An arginine stands at one end of this site, on a target strand whose backbone is free to pair with a partner. It offers positive charge, while a neighbouring target helix offers mostly nonpolar side chains. A binder here has to satisfy both. The target is citrate lyase holo-[acyl-carrier protein] synthase from Clostridium, and the binder is a minibinder of 86 residues.

Target sequence: MGYTAEDLLNEREKRVILQQNIMLVHKKPLVFIRVNYPGLNKTNPLTEKILKAIDKCVSDVFGNKIRLKIYRITSEGPNITMVIDMEAMEIKKLTIEIEDKNSLGRCVDIDVYNPNTFMSISRTSLGYAPRKCYICNDIAQNCIRNKKHTISSVIEYINKSYKEVKEI

Starting binder sequence: QSEEEKIKKAARNALALLLSDENGSFTIELLNENGGRVTIKASKLTPEQFLEALRRAKVKVQRNSDDEFSDAFLRYLIFYFEQKLQ

A model of the two together, with the target as the first chain:
Amino acid sequence: MGYTAEDLLNEREKRVILQQNIMLVHKKPLVFIRVNYPGLNKTNPLTEKILKAIDKCVSDVFGNKIRLKIYRITSEGPNITMVIDMEAMEIKKLTIEIEDKNSLGRCVDIDVYNPNTFMSISRTSLGYAPRKCYICNDIAQNCIRNKKHTISSVIEYINKSYKEVKEI
Amino acid sequence: QSEEEKIKKAARNALALLLSDENGSFTIELLNENGGRVTIKASKLTPEQFLEALRRAKVKVQRNSDDEFSDAFLRYLIFYFEQKLQ
């Protein structure tokens, strides 16, 4: 028996507490990266390869500002928690660029947390448009909420996106 | 509760949560602004091997004059893990 939706929710709760404690120790902004893969089977060769590619991109952008990086595999799939010694708003602007402009960036979520409030910084609070669905031109949240795309079609799109990057 | 005690509690809580994963698979990288890097990989290590890796990482952090928060985090991680092995 694989993971349940409750297992994901429980892991999310544990991760949030972990990240709050890391921010209490380091007192610097925290970045959380995961592959936006549908369904419950989030750990697989594709998600691991995508995360590795995005890890390299993020590491190239932030360089020696990264003070801590924790790679984990959980029911949320492969994921990375980073502490970055930069102002949180500056980090968020750069992560939005990665999400929007890197060819695999549409397949990941890169969250940035304020170490004083523990709240994530929304792209709309910075005046950016909400994330667009990478299959259609609708707002991604609407596609998810309305189950507009089948799990298999989303997975096929992610596979195609990765194959295109690998062949370049 | 002093600031130091809050930090110690937070470090212990973070360690407990990291170690609660059934697979125990994680990698920690500590990086400084001068490009120094210390990597600790937990996957496929016994608890004793992981503790030894943490101790070696702490020595490297101290030798490289890494920032104090990396050293403090490693110190609390080592302390907590040593208690679990008792």
């Amino acid at each position: 028996m694989g993971y349940t939706a409750e297992d994901l929710l429980n892991e999310r709760e544990k991760r949030v507490i972990l990240q709050q404690n890391i921010m209490l120790v380091h007192k610097k902004p925290l970045v959380f990266i995961r592959v936006n893969y549908p369904g419950l089977n989030k750990t697989n060769p594709l998600t691991e390869k995508i995360l590795k590619a995005i890890d390299k991109c993020v590491s190239d952008v932030f360089g020696n500002k990264i003070r801590l990086k924790i790679y984990r595999i959980t029911s949320e799939g492969p994921n990375i928690t980073m502490v970055i010694d930069m102002e949180a708003m500056e980090i968020k602007k750069l992560t939005i660029e990665i999400e929007d402009k890197n060819s695999l960036g549409r397949c990941v979520d890169i969250d940035v947390y304020n170490p004083n409030t523990f709240m994530s910084i929304s792209r709309t609070s910075l005046g950016y448009a909400p994330r667009k669905c990478y299959i259609c031109n609708d707002i991604a949240q609407n596609c998810i909420r309305n189950k507009k795309h089948t799990i298999s079609s989303v997975i096929e799109y992610i596979n195609k996106s990765y194959k295109e990057v690998k062949e370049i | 509760q002093s600031e130091e005690e809050k930090i110690k509690k937070a470090a212990r809580n973070a360690l407990a949560l990291l170690l609660s994963d059934e697979n125990g698979s994680f990698t920690i990288e500590l990086l400084n602004e001068n490009g120094g890097r210390v990597t600790i990989k937990a996957s496929k290590l016994t608890p004793e091997q992981f503790l030894e890796a943490l101790r070696r990482a702490k020595v490297k952090v101290q030798r490289n004059s890494d920032d104090e928060f990396s050293d403090a985090f490693l110190r609390y991680l080592i302390f907590y893990f040593e208690q679990k092995l008792q």

The arginine is target Arg67. In the starting design, binder Glu33 and Asp67 both form salt bridges with it. Binder strand 1 runs alongside the target strand, pairing backbone to backbone with target Arg67, Lys69 and Tyr71. Binder helix 1 lies against the target helix, where Ile7, Ala10, Leu17 and Leu18 meet target Val25, Leu24, Ile17 and Leu18. From binder helix 3, Phe69 and Phe73 reach target His26 and Val25.

Structures and verdicts alike are computed: each call on binding is a prediction resting on a modelled interface, not a laboratory measurement. The starting design is the first reference. A variant takes over as the reference only when it is predicted to bind more tightly.

## A10D/L31D

Both replacements put a negative charge where a nonpolar side chain was. Binder Ala10, on helix 1, packs against target Asn21 and Leu24. Binder Leu31, on strand 1, packs on target Ile66 and Arg67 and also pairs through its backbone with Arg67.

The variant is predicted to bind far more weakly, so the reference stands. The model finds no trustworthy placement for either aspartate, so no new contacts can be read. A likely factor is the loss of leucine's nonpolar surface beside Ile66, but the two replacements came together and neither can be blamed alone.

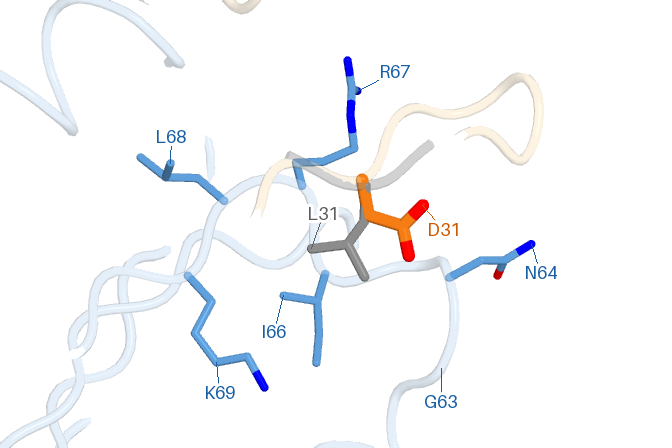
Close-up of L31D near target Ile66, Arg67 and Leu68, with the old side chain in gray, the new one in orange and the target's residues in blue. Only one of the repeated predictions is pictured each time, with dashes for its possible hydrogen bonds; the text goes by what most predictions agree on, which may be fewer bonds.

## L18F

Binder Leu18, on helix 1, sits between target Leu18 and Ile70, linking the target's helix to its strand. The replacement keeps the position nonpolar but swaps a compact side chain for an aromatic ring.

This variant underperforms the reference in silico and is set aside. Phe18 holds no steady contact with the target, and its neighbours suffer too: binder Ala10 loses its packing on target Leu24, and binder Leu17 its packing on target Ile17. The ring is probably too large for the space that leucine filled.

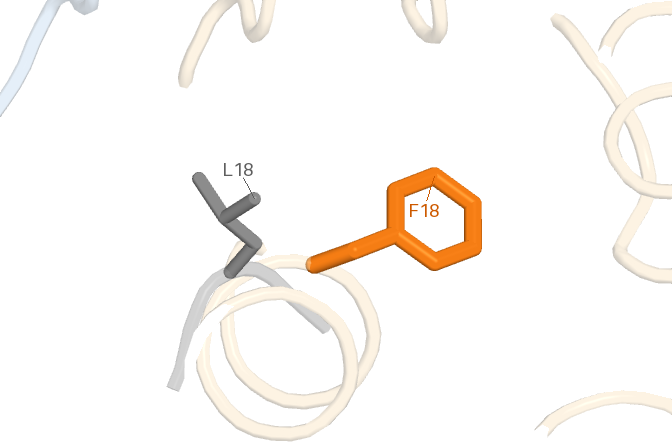
Close-up of L18F, with the old binder laid onto the new pose; no target residue is close enough to be drawn.

## L17Y

Binder Leu17 is the neighbour of Leu18 on helix 1 and packs on target Ile17 and Leu18. Tyrosine brings a larger, aromatic side chain with a polar hydroxyl.

Predicted affinity is lower, and the reference is kept. The new side chain has no reliable modelled position, so its contacts can't be listed. Tyrosine's added bulk and polarity may suit this nonpolar patch poorly.

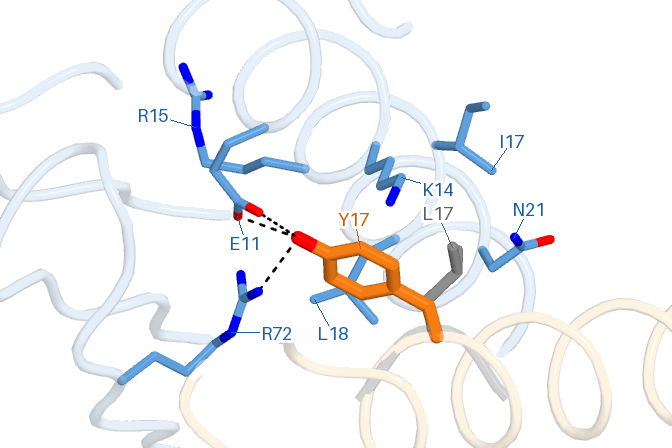
Close-up of L17Y among target residues including Lys14, Ile17, Leu18 and Arg72.

## T27N

Binder Thr27 lies on strand 1, where its backbone hydrogen-bonds with the backbone of target Tyr71. Asparagine is also polar and uncharged, though a little larger.

The variant comes out about level with the reference, which stays in place. Asn27 keeps the same backbone pairing with Tyr71. That contact doesn't depend directly on the side chain, which probably explains why so little changes.

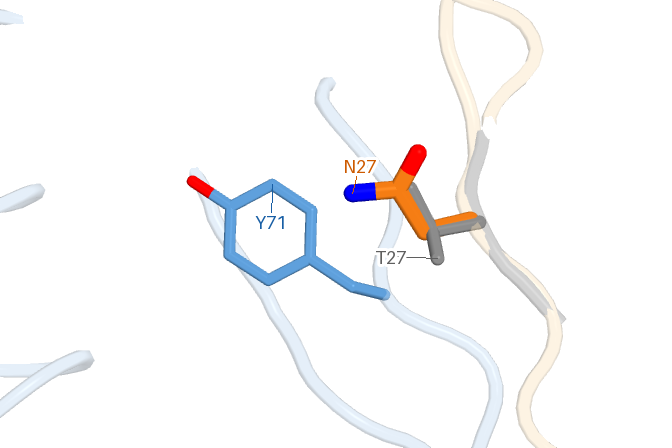
Close-up of T27N beside target Tyr71.

## L18A/D67L

One replacement returns to binder Leu18 and its packing on target Leu18 and Ile70, this time trimming the side chain to a single methyl group. The other removes the charge of binder Asp67, a loop residue that forms a salt bridge with target Arg67.

The pair is expected to hurt binding badly, and neither replacement is carried forward. The model gives no dependable pose for either new residue. The variant gives up nonpolar bulk at one site and a charge opposite an arginine at the other; either loss could matter, and the result doesn't separate them.

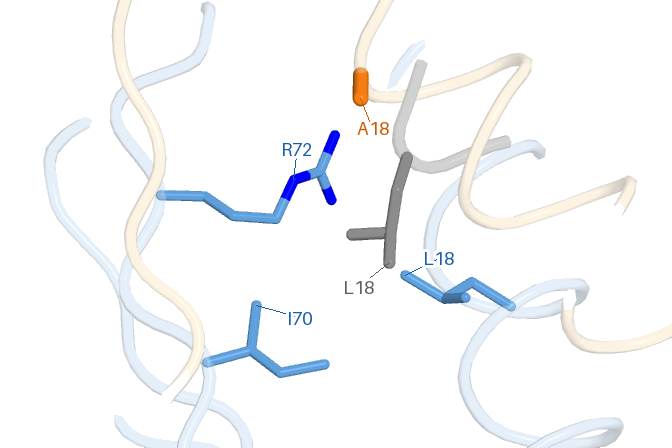
Close-up of L18A near target Leu18, Ile70 and Arg72.

## E3D/E33D

Both replacements keep the negative charge but shorten the side chain that carries it. Binder Glu3, on helix 1, forms a salt bridge with target Lys27. Binder Glu33, in a loop, forms one with target Arg67 and a hydrogen bond from its own backbone to target Asn64, though it also lies near the like charge of target Asp85.

The shortened pair is a poorer predicted binder than the reference, which remains. Asp3 has no steady contact left, while Asp33 retains both the salt bridge and the backbone hydrogen bond. Nearby, binder Leu31 now packs on Asn64 instead of Arg67, and binder Arg37 comes close to the like charge of target Lys69. Aspartate's shorter reach plausibly costs the link to Lys27, though the drop can't be assigned to one replacement.

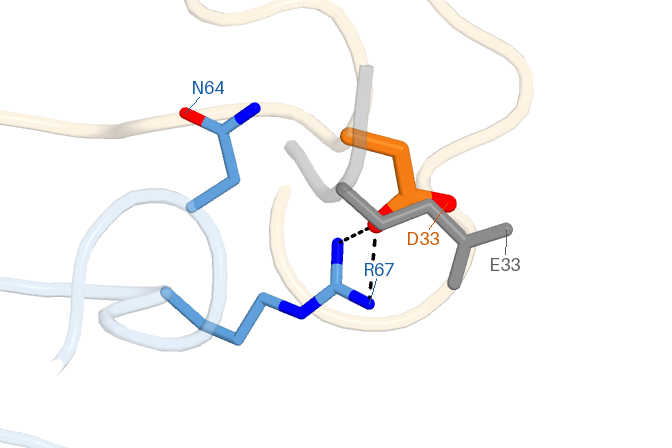
Close-up of E33D with target Asn64 and Arg67.

## L18F/S25W

Here the phenylalanine already tried at binder position 18 is joined by a tryptophan at position 25. Binder Ser25 is a loop residue just before strand 1, with only slight contact with target Tyr71, Arg72 and Ile73. Leu18 packs as before on target Leu18 and Ile70.

Predicted affinity is much lower, and the reference doesn't change. Neither aromatic side chain is placed with confidence. L18F alone gave a smaller predicted loss, so the bulky Trp25 may add to the harm, but this remains tentative without S25W on its own.

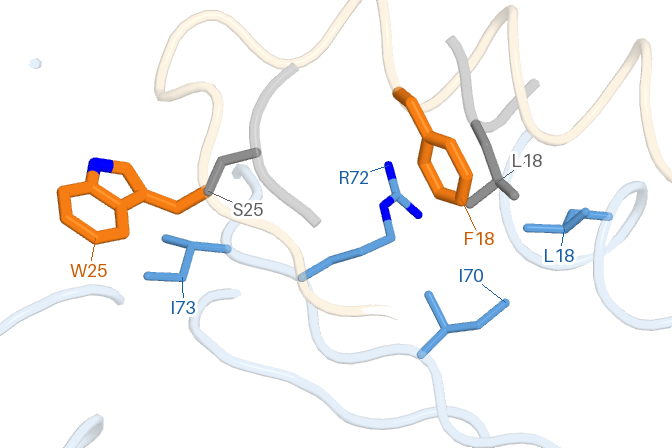
Close-up of S25W and L18F near target Leu18, Ile70, Arg72 and Ile73.

## S25N/N34D

Binder Ser25 is replaced again, now with a modest polar residue. Binder Asn34, in the loop after strand 1, makes only marginal contact with target Asn64 and gains a negative charge.

In silico, this variant and the reference are nearly indistinguishable, so the reference is retained. Asn25 pairs through its backbone with target Ile73, and Asp34 has no lasting contact. Elsewhere, the backbone of binder Leu17 hydrogen-bonds to target Lys14, and binder Leu31 packs on Asn64. These gains bring no predicted benefit, and the contacts don't say why.

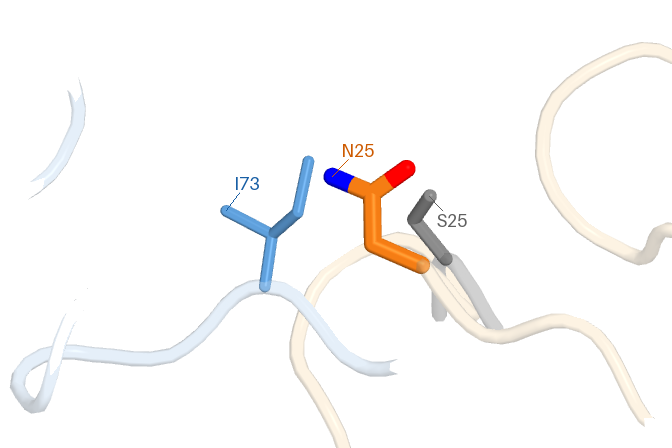
Close-up of S25N beside target Ile73.

## L17V/D21T

Binder Leu17, packed on target Ile17 and Leu18, becomes the smaller but still nonpolar valine. Binder Asp21, in the loop after helix 1, sits near the like charge of target Glu11 and becomes an uncharged threonine.

The variant is expected to help, and it becomes the new reference. Val17 still packs on Ile17 and Leu18 and now touches target Lys14 as well, while Thr21 hydrogen-bonds to target Arg72. Relief from the repulsion near Glu11 is one plausible reason, but the gain belongs to the pair.

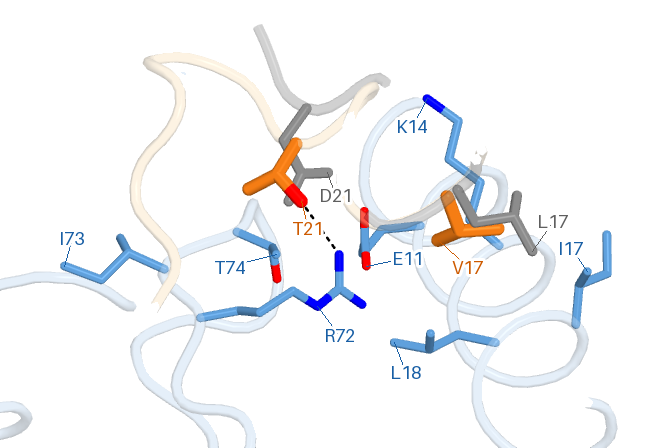
Close-up of L17V and D21T near target Glu11, Lys14, Ile17, Leu18 and Arg72.

## V17Y/F69V

Tyrosine returns to binder position 17, this time replacing a valine that packs on target Lys14, Ile17 and Leu18. On helix 3, binder Phe69, which packs on target His26, is cut down to valine.

The result is predicted to bind far more weakly, leaving the reference as it was. Yet Tyr17 touches the same three target residues as Val17, and Val69 still packs on His26. The listed contacts therefore don't explain the fall. Tyrosine also did poorly here in place of leucine, which hints at a poor fit, but the loss of the ring at position 69 may contribute.

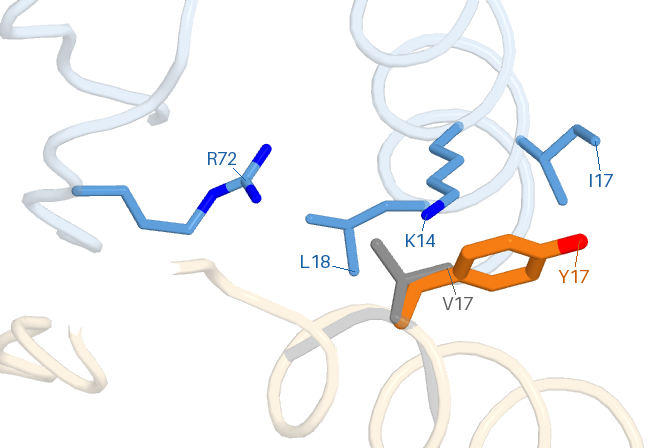
Close-up of V17Y with target Lys14, Ile17, Leu18 and Arg72.

## T27F/N32H

Binder Thr27, paired through its backbone with target Tyr71, takes on a large aromatic side chain. Further along strand 1, binder Asn32, which only grazes target Asn64 and Arg67, becomes histidine.

The variant is the weaker predicted binder, and the reference holds. Phe27 preserves the backbone pairing and adds packing on Tyr71, and binder Ile28 now packs on target Ile70. His32 touches Asn64 only slightly. On paper the contacts look no poorer, so they leave the result unexplained and don't show which replacement is responsible.

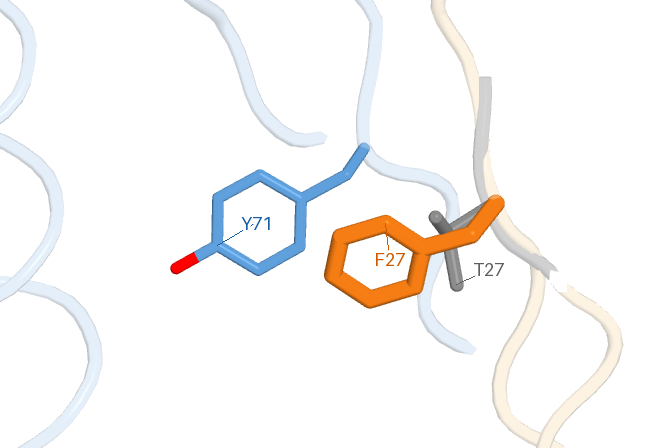
Close-up of T27F beside target Tyr71.

## L18Q

Binder Leu18 is replaced alone once more. Glutamine is similar in length to leucine but ends in a polar amide, and it must sit where leucine packs on target Leu18 and Ile70.

The replacement is expected to hurt severely, so leucine stays in the reference. Gln18 has no credible modelled position. The likely problem is polarity: an amide gains little from two nonpolar neighbours.

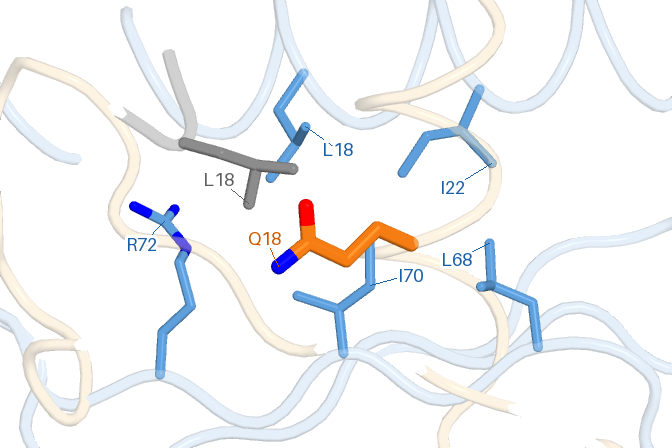
Close-up of L18Q, laid onto the earlier design's pose, near target Leu18, Ile22, Leu68, Ile70 and Arg72.

## A10N/A14I

Two alanines on helix 1 are enlarged. Binder Ala10 packs on target Asn21 and Leu24, and binder Ala14 has only faint contact with target Leu18, Asn21 and Ile22. The first becomes polar asparagine, the second nonpolar isoleucine.

Predicted affinity is much higher, and this variant becomes the reference. Asn10 packs on Asn21 and Leu24 and reaches target Val25, while Ile14 now packs firmly on Leu18, Asn21 and Ile22. Added nonpolar surface from isoleucine is a plausible contributor, but the two replacements were never tested apart.

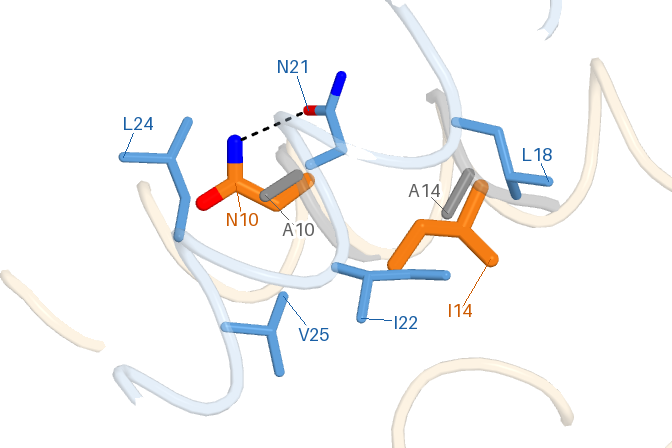
Close-up of A10N and A14I with target Leu18, Asn21, Ile22, Leu24 and Val25.

## E29D

Binder Glu29, in the middle of strand 1, pairs through its backbone with target Lys69 and packs its side chain on the same lysine. Aspartate keeps the charge on a shorter side chain.

This variant is predicted to bind more weakly and isn't adopted. The backbone pairing survives, but the packing on Lys69 disappears, even as binder Ile28 gains packing on target Ile70. The shorter side chain probably covers the lysine less well.

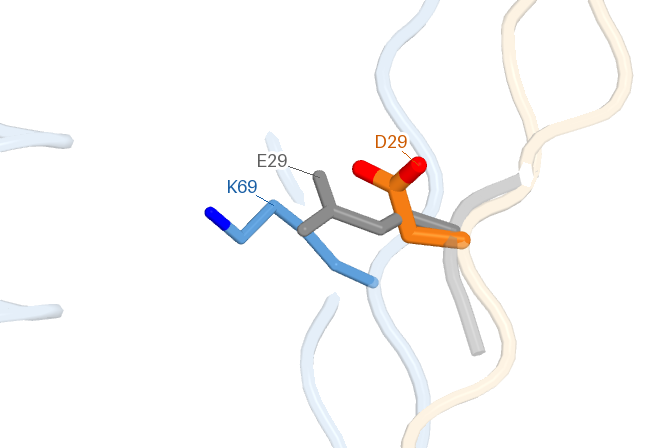
Close-up of E29D beside target Lys69.

## F69R

Binder Phe69, on helix 3, packs on target His26. Arginine replaces its aromatic ring with a long, positively charged side chain.

The variant outperforms the reference in silico and takes its place. The side chain of Arg69 hydrogen-bonds to the backbone of target Val25 and packs on His26 and Lys27. Binder Glu29 gains a salt bridge with target Lys69 and binder Phe73 packs on Val25, although Glu33 loses its salt bridge with target Arg67. Arginine's length and polarity likely allow the hydrogen bond, which phenylalanine's side chain can't make.

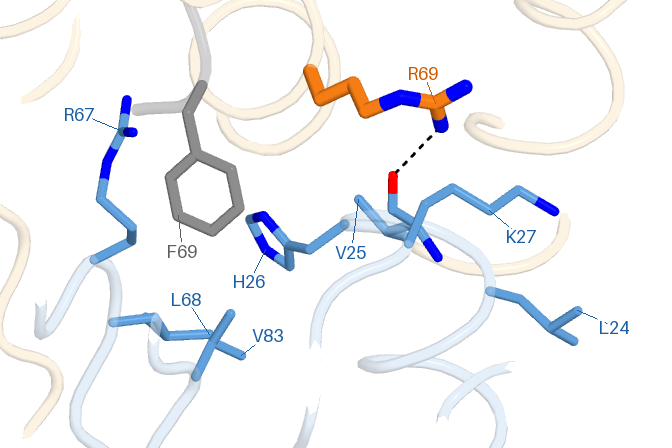
Close-up of F69R near target Val25, His26 and Lys27.

## I14M

Binder Ile14, on helix 1, packs on target Leu18, Asn21 and Ile22. Methionine is also nonpolar but longer and unbranched.

It is a poorer predicted binder, so isoleucine is kept. Met14 packs on the same three residues, and the contacts don't account for the difference. The change in shape may matter, but that is only a guess.

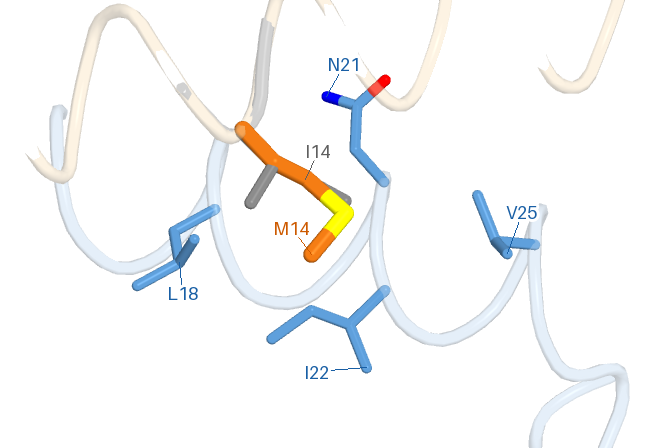
Close-up of I14M with target Leu18, Asn21, Ile22 and Val25.

## R37H/R69Y

Two arginines are replaced together. The side chain of binder Arg37, on strand 2, hydrogen-bonds to the backbone of target Gly63 and Ile66. That of binder Arg69 does the same to Val25, while packing on His26 and Lys27.

Predicted affinity falls a long way, and both arginines stay in the reference. His37 has no steady contact, and Tyr69 packs only on Val25. Binder Glu3 gains a salt bridge with target Lys27, but Thr27 loses its packing on Tyr71 and Glu29 its salt bridge with Lys69. Losing both arginines' hydrogen bonds to the target backbone is a reasonable explanation, with the shares unknown.

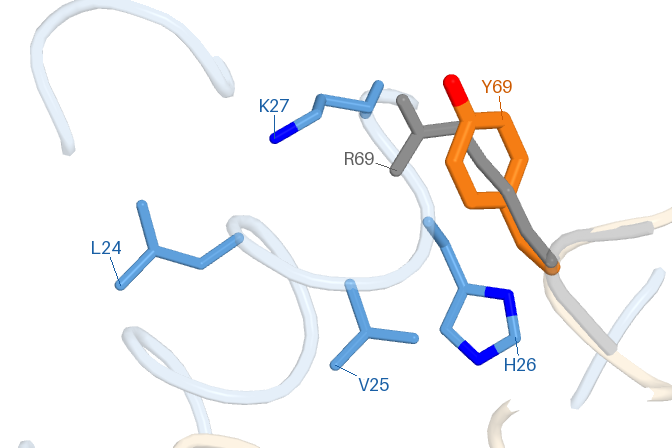
Close-up of R69Y near target Leu24, Val25, His26 and Lys27.

## The final design

The best predicted binder is the reference left standing after R37H/R69Y. It carries A10N, A14I, L17V, D21T and F69R, and is predicted to bind far more tightly than the starting design.

Final binder sequence: QSEEEKIKKNARNILAVLLSTENGSFTIELLNENGGRVTIKASKLTPEQFLEALRRAKVKVQRNSDDERSDAFLRYLIFYFEQKLQ

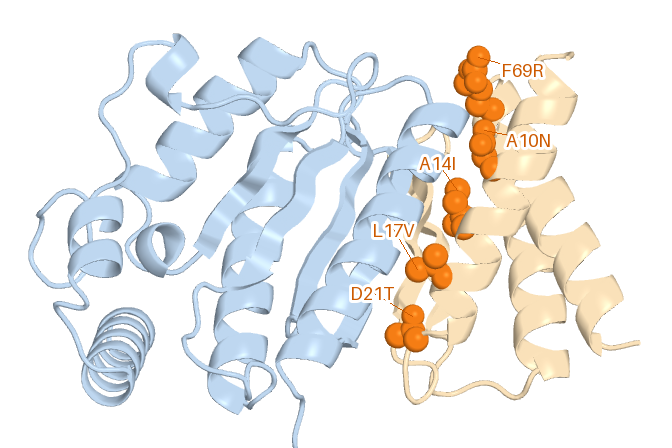
The whole final complex, with the target in pale blue, the binder in pale orange and the side chains that differ from the start as orange spheres.

## What this target wants from a binder

Along helix 1, the predictions favor nonpolar side chains of the right size facing target Ile17, Leu18 and Ile22. Position 18 is the clearest case: leucine is preferred, and phenylalanine and glutamine each do worse alone. Position 14 favors isoleucine over methionine. Valine at 17 and asparagine at 10 belong to improved pairs, so their own shares are uncertain; tyrosine at 17 is best avoided.

On strand 1, backbone pairing with the target strand carries much of the contact. Position 27 tolerates asparagine, and position 29 favors glutamate, whose length suits target Lys69. Acidic residues near target Arg67 make sensible charge partners, though no variant tests one cleanly. Near target Glu11, an uncharged threonine at 21 looks preferable to aspartate, with the same doubt about shared credit.

At position 69, the predictions favor arginine over phenylalanine, with a hydrogen bond to the target backbone. Arginine at 37 makes similar bonds and seems worth keeping. The main things to avoid are polar or oversized side chains at position 18, and shortened acids where reach matters.